Q: What surface does this antibody Fv cover on its target, the cleavage inducing molecular chaperone Jiv domain-containing protein of Macrostomum lignano?

Target: MAQLAADLQLAVHRLPCARCSGRHLWLPTDLSPQAARYCSACRVRHPAQDGDLWAESRLLGLRRVFLACQDGRVCQVNELARCQAELFAKLQPDCHRCQLRRAEAAPPYRFVYRK

Starting design: VH: EVQLVESGGGLIQPGGSLRLSCVVSGFTIGDADLSWIRQAPGKGLEWVSVIEKSGDIYYADSVKGRFTISRDSSQNTLYLQMNSLRAEDTAVYYCARVSTKGQAWGQGTLVTVSS VL: DIQMTQSPSPLSASVGDRVTITCQASQDIDNYLNWYQQKPGKAPKLLIHDASTLAAGVPSRFSGSGSGTDFTFTISSLQPEDIATYYCQQSYDDTLTFGGGTKVEIK

Predicted complex (target, then binder):
Amino acid sequence: MAQLAADLQLAVHRLPCARCSGRHLWLPTDLSPQAARYCSACRVRHPAQDGDLWAESRLLGLRRVFLACQDGRVCQVNELARCQAELFAKLQPDCHRCQLRRAEAAPPYRFVYRK
Amino acid sequence: EVQLVESGGGLIQPGGSLRLSCVVSGFTIGDADLSWIRQAPGKGLEWVSVIEKSGDIYYADSVKGRFTISRDSSQNTLYLQMNSLRAEDTAVYYCARVSTKGQAWGQGTLVTVSS
Amino acid sequence: DIQMTQSPSPLSASVGDRVTITCQASQDIDNYLNWYQQKPGKAPKLLIHDASTLAAGVPSRFSGSGSGTDFTFTISSLQPEDIATYYCQQSYDDTLTFGGGTKVEIK
Repeated sequence: MAQLAADLQLAVHRLPCARCSGRHLWLPTDLSPQAARYCSACRVRHPAQDGDLWAESRLLGLRRVFLACQDGRVCQVNELARCQAELFAKLQPDCHRCQLRRAEAAPPYRFVYRK
Repeated sequence: EVQLVESGGGLIQPGGSLRLSCVVSGFTIGDADLSWIRQAPGKGLEWVSVIEKSGDIYYADSVKGRFTISRDSSQNTLYLQMNSLRAEDTAVYYCARVSTKGQAWGQGTLVTVSS
Repeated sequence: DIQMTQSPSPLSASVGDRVTITCQASQDIDNYLNWYQQKPGKAPKLLIHDASTLAAGVPSRFSGSGSGTDFTFTISSLQPEDIATYYCQQSYDDTLTFGGGTKVEIK
């Protein structure tokens, strides 16, 4: 029962992918949208707007974390980023400017670089 | 030139406390992720603790609750406070800036915990 | 903790040989697997991160591959200066667990 309940909770956070036929986990984090996007130049977390996607360097640069602000939540989207690696590989971690945004209002989402 | 110099190692009895220092030069301590990594004589590597430039801190399970990593920007120095020392804490302790964009290591300082 | 198992250990090879070291994780760690070299009497050095990406200044004879639980580190043509112990390390979670190491010696 506990494992089944946990599996169902994770299933709610799996969203369809516009590139593949599968679904990817959008893992909720404890980050607030008002203090979400780490910036190494400013050494603070800047606000994120709904639809923002960005990268952070974690664990001595040995781990890249990709994050998204969606429906007032900040989620880790590393599975999505792995599937769409060519799009996400260009993101600079810990950047002052948010480089990637959601272009669609409903799933499956598409993503575009900010100008 | 980047340099990291450890000090504070020595012989201590089980249950004792010891504070390791790592004086850094060639960069400001708050601008880098820094770690303590240890190696028991004749054995493999063990990651002990990390402090990220963001201020986030990580510990190996074997040292949680006993060891505290910290930094002092005014002295450009990284610390490892080691309490409740055990025989298995005997090792050479390295201070390191290890990242995908560069690395620098100290020479190590020996801590021996023996009665 | 995520356990990392390396093999073989130790390993003897001749100059010019292709050397292969494997690392197995106790759970899926995606590609968050790094390789370090430690020469006798020296501090370790990061060679490979994200399973296959060479760190700056690392010679191209070193390579890595794999994802999930099974990873491979390869030296395409062993050189005398490659005598060292090689460690894998996961950076999937914050415990940053190392493998037990593989000592590479020249025959």

A: It covers a hydrophobic turn between two strands, Leu59 through Leu62, along with Tyr38 and the positively charged Arg43, Arg63, Arg64 and Arg82. All structures and outcomes here are a model's predictions, plausible but unconfirmed by measurement. H: and L: mark the binder's heavy and light chains, unprefixed residues are the target's, and numbering runs sequentially along each chain. Each design is compared with the incumbent, the best so far.

Q: What does H:I29V do in CDR-H1?

A: H:Ile29 has no lasting contact with the target, and the mutation is predicted to be tolerated, leaving the incumbent in place. The variant's pose is uncertain, so contacts offer no explanation.

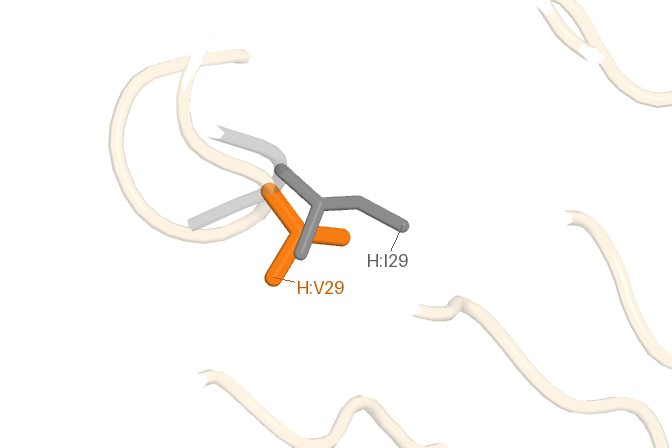
H:I29V, with no target residue near enough to draw; close-ups show old side chains in gray, new ones in orange and target residues in blue. Dashes in these pictures mark polar contacts in a single prediction; the text follows the consensus of the predictions, so the two can differ.

Q: And H:E52D, in CDR-H2?

A: H:Glu52 hydrogen-bonds to the backbone of Leu59. The mutation is expected to hurt. No reliable pose emerges, but aspartate is one carbon shorter and may fail to reach that backbone.

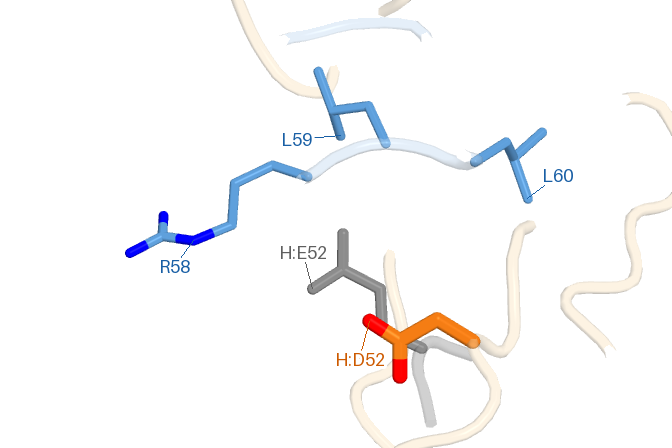
H:E52D beside target Arg58, Leu59 and Leu60.

Q: What about H:S54T, in the same loop?

A: H:Ser54 rests against Tyr38. This design is expected to be a much stronger binder and becomes the incumbent. Threonine keeps the contact, and its extra methyl may fit the ring better. Elsewhere, L:Asp28 gains a salt bridge to Arg82 and L:Tyr32 a hydrogen bond to Arg63, while H:Asp33 loses its bond to the Leu60 backbone and L:Asn34 leaves Leu62. The benefit may therefore involve the whole interface settling differently.

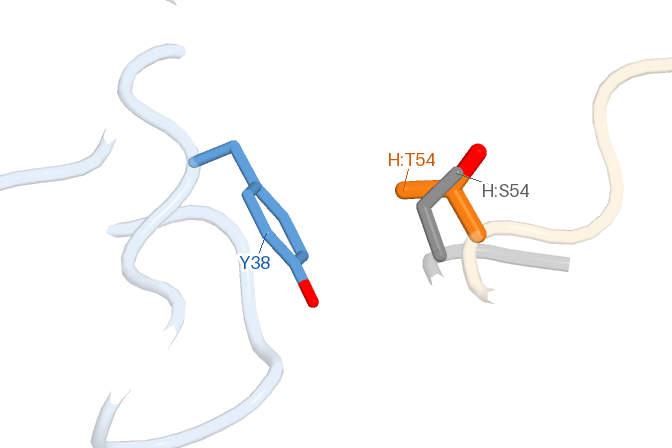
H:S54T beside target Tyr38.

Q: How does H:D33F fare?

A: H:Asp33, in CDR-H1, lies against Leu60. Phenylalanine is predicted to be severely damaging. The variant cannot be placed with confidence; although a ring suits leucine chemically, there may be too little room beside the turn.

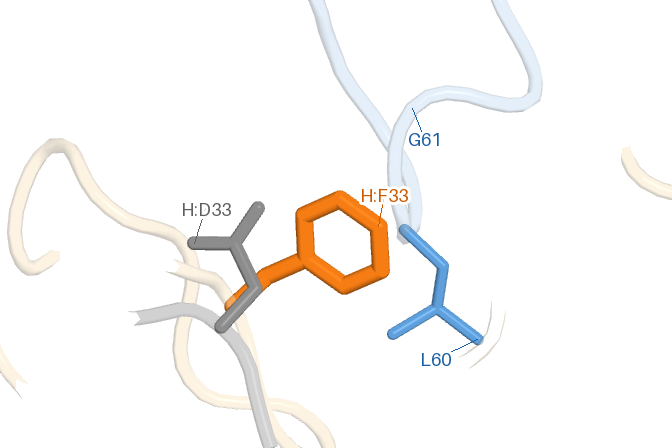
H:D33F with target Leu60 and Gly61.

Q: What happens with L:D28S?

A: L:Asp28, in CDR-L1, forms a salt bridge with Arg82 on a target helix. A much weaker binder is expected. Serine makes no stable contact, and L:Tyr32 loses its hydrogen bond to Arg63. H:Lys53 gains contacts with Tyr38 and Asp94, and H:Asp33 regains its bond to Leu60, but these apparently do not make up for the losses.

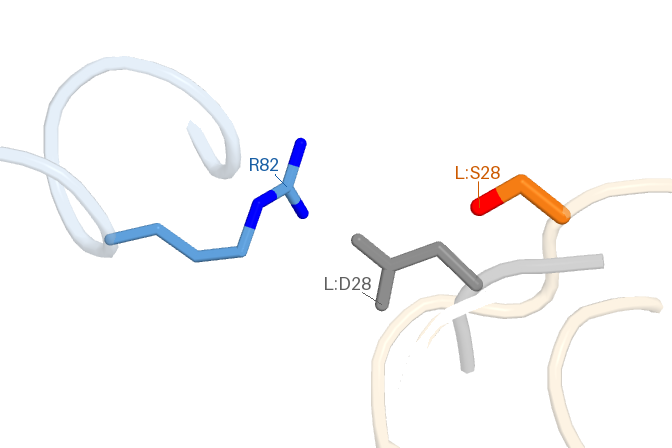
L:D28S with target Arg82.

Q: And H:D33W?

A: This replaces the aspartate lying against Leu60, and is expected to hurt badly. There is no dependable pose to inspect. Tryptophan is larger still than phenylalanine, so crowding could explain both results, as could losing the carboxylate.

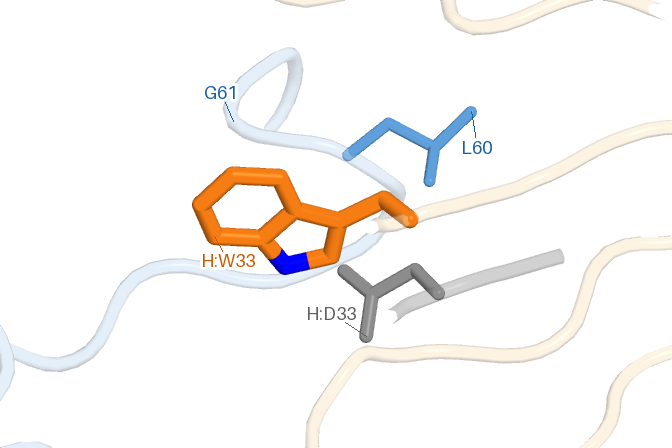
H:D33W with target Leu60 and Gly61.

Q: What does L:N31V do?

A: L:Asn31, in CDR-L1, only grazes Arg64. Valine is predicted to be advantageous and joins H:S54T in the incumbent. It has no persistent target contact, so the interface does not explain the gain. An effect on the loop's shape is one possibility.

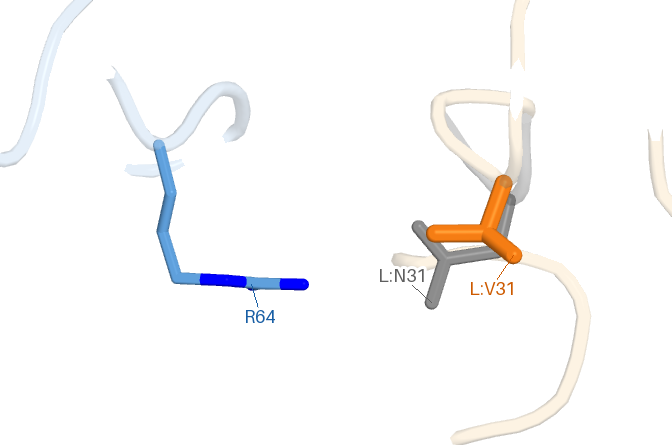
L:N31V near target Arg64.

Q: What about its neighbour, with L:Y32L?

A: L:Tyr32 lies against Arg63 and Arg64, hydrogen-bonding to the former and to the backbone of the latter. The prediction is that leucine is highly damaging. Its pose is unresolved, but it has neither the hydroxyl for hydrogen bonding nor the flat ring that suits arginine, which probably accounts for the loss.

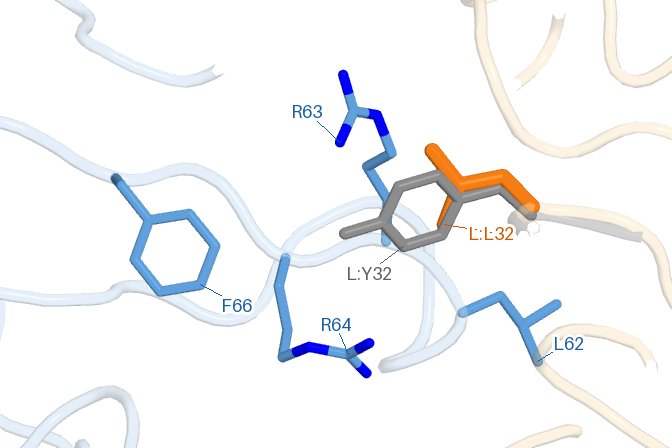
L:Y32L laid onto the earlier design's pose, with target Leu62, Arg63, Arg64 and Phe66.

Q: How does H:V98G fare in CDR-H3?

A: H:Val98 just brushes Leu60. Glycine is expected to help greatly, and the incumbent takes it on. It only skims Leu60 and Gly61 itself, but H:Asp33 now hydrogen-bonds to the backbones of Leu59 and Leu60, and H:Glu52 settles against Arg58. Removing the side chain plausibly lets the turn seat more closely, or lets the binder's loop flex around it.

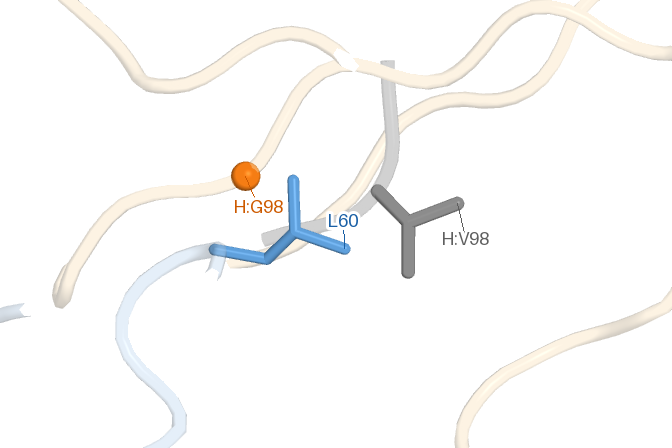
H:V98G beside target Leu60.

Q: And H:S35Y?

A: H:Ser35, in CDR-H1, touches Leu60. With tyrosine, the design is expected to be a far weaker binder. No trustworthy pose results, but the large ring may take up the space that Leu60 needs.

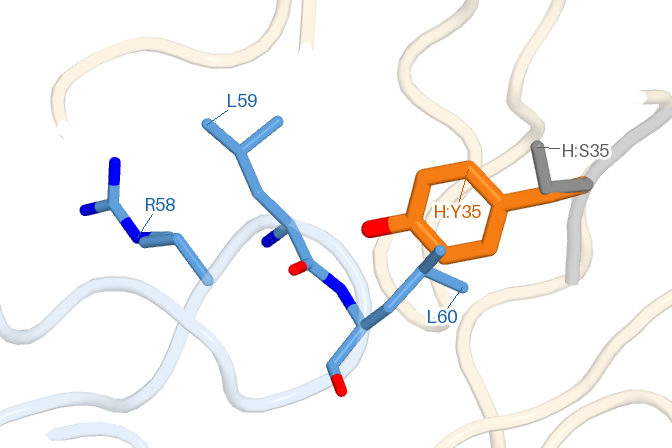
H:S35Y laid onto the earlier design's pose, with target Arg58, Leu59 and Leu60.

Q: What comes of H:G30Y?

A: H:Gly30 makes no regular contact with the target. Tyrosine is predicted to be tolerated, and the incumbent stands. The ring only glances off Arg43, suggesting an edge position with spare room and little to grip.

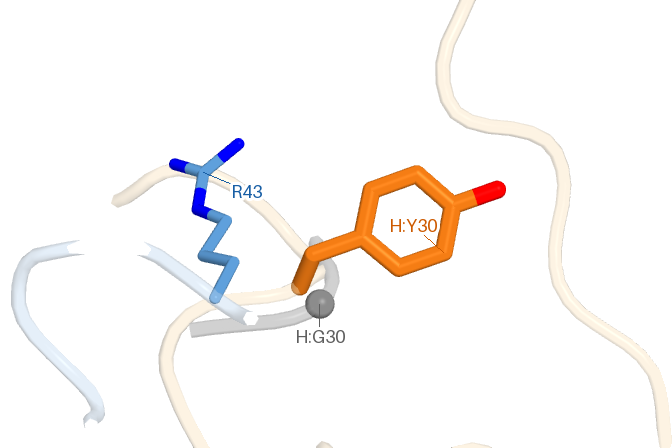
H:G30Y near target Arg43.

Q: What does H:D33N do?

A: In the incumbent, H:Asp33 touches Leu60 and bonds to the backbones of Leu59 and Leu60. Asparagine is expected to hurt. It still touches Leu60, but both hydrogen bonds disappear, as do those from H:Lys53 to Ser57. Since the size hardly changes, the carboxylate itself seems to matter, probably because both its oxygens can accept bonds from backbone NH groups. The aromatic replacements lack it too.

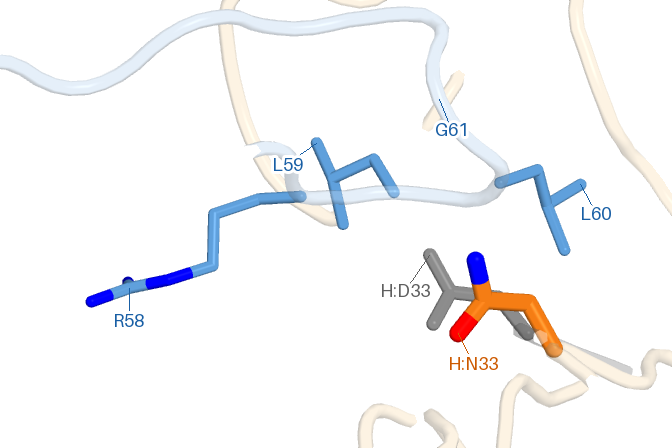
H:D33N with target Arg58, Leu59, Leu60 and Gly61.

Q: How about H:S35T?

A: H:Ser35 sits against Leu60, and this mutation is predicted to be neutral, so serine stays. Threonine keeps the same contact. Taken with the tyrosine result, this suggests room for a methyl group but not for a ring.

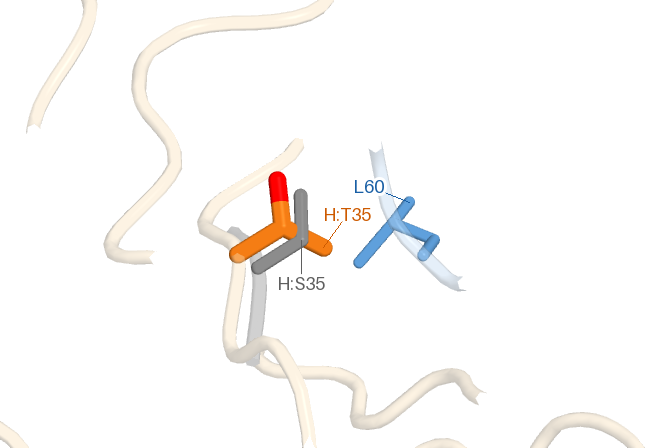
H:S35T beside target Leu60.

Q: What happens with H:D31Y?

A: H:Asp31, in CDR-H1, forms a salt bridge with Arg43. The mutation is expected neither to help nor to hurt, and is not kept. Tyrosine rests against Arg43 instead, so contact between ring and arginine may roughly repay the lost charge pair.

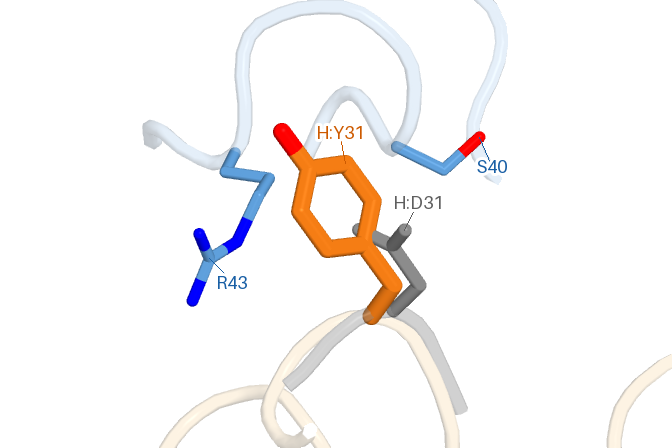
H:D31Y with target Ser40 and Arg43.

Q: And L:V31I?

A: L:Val31 has only a marginal contact with Arg64 in the incumbent. Isoleucine is predicted to be tolerated, and valine remains. The contact stays marginal, so the extra carbon appears to add little. L:Tyr32 loses its bond to the Arg64 backbone without evident cost.

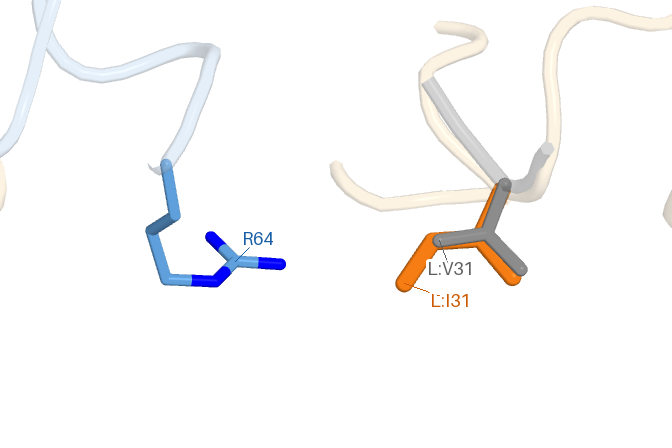
L:V31I near target Arg64.

Q: Which design is best overall?

A: It is H:S54T + H:V98G + L:N31V, which has a confidently modelled interface and is expected to be a much stronger binder than the starting design.

Final design: VH: EVQLVESGGGLIQPGGSLRLSCVVSGFTIGDADLSWIRQAPGKGLEWVSVIEKTGDIYYADSVKGRFTISRDSSQNTLYLQMNSLRAEDTAVYYCARGSTKGQAWGQGTLVTVSS VL: DIQMTQSPSPLSASVGDRVTITCQASQDIDVYLNWYQQKPGKAPKLLIHDASTLAAGVPSRFSGSGSGTDFTFTISSLQPEDIATYYCQQSYDDTLTFGGGTKVEIK

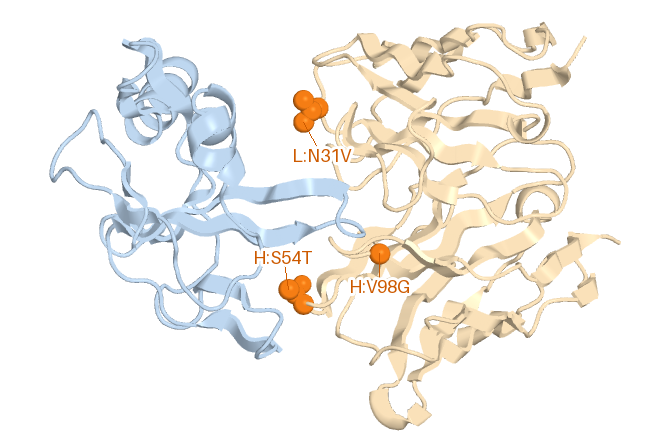
The final complex, with the target pale blue, the binder pale orange and side chains that differ from the start as orange spheres.

Q: What does this target want from a binder?

A: The predictions favor a close-fitting cradle for the leucine turn, with hydrogen bonds to its backbone. H:Val50 meets Leu60, H:Tyr58 and L:Leu96 meet Leu59, and L:Asn34 and L:Ser91 meet Leu62. For the backbone, they favor aspartate at H:33 and the longer glutamate at H:52. Nearby side chains are best kept small, with glycine at H:98 and serine or threonine at H:35.

Around the turn, they favor threonine at H:54 against Tyr38, tyrosine at L:32 against Arg63, and aspartate at L:28, which pairs with Arg82 alongside L:Asp30. Salt bridges from H:Lys53 to Asp94 and from L:Asp50 to Arg64 are also modelled, though no mutation tests them. Valine or isoleucine suits L:31, while H:30 and H:31 each accept tyrosine.

The predictions argue against aromatic bulk at H:33 or H:35, a shorter acid at H:52, leucine at L:32, and removing the charge at H:33 or L:28.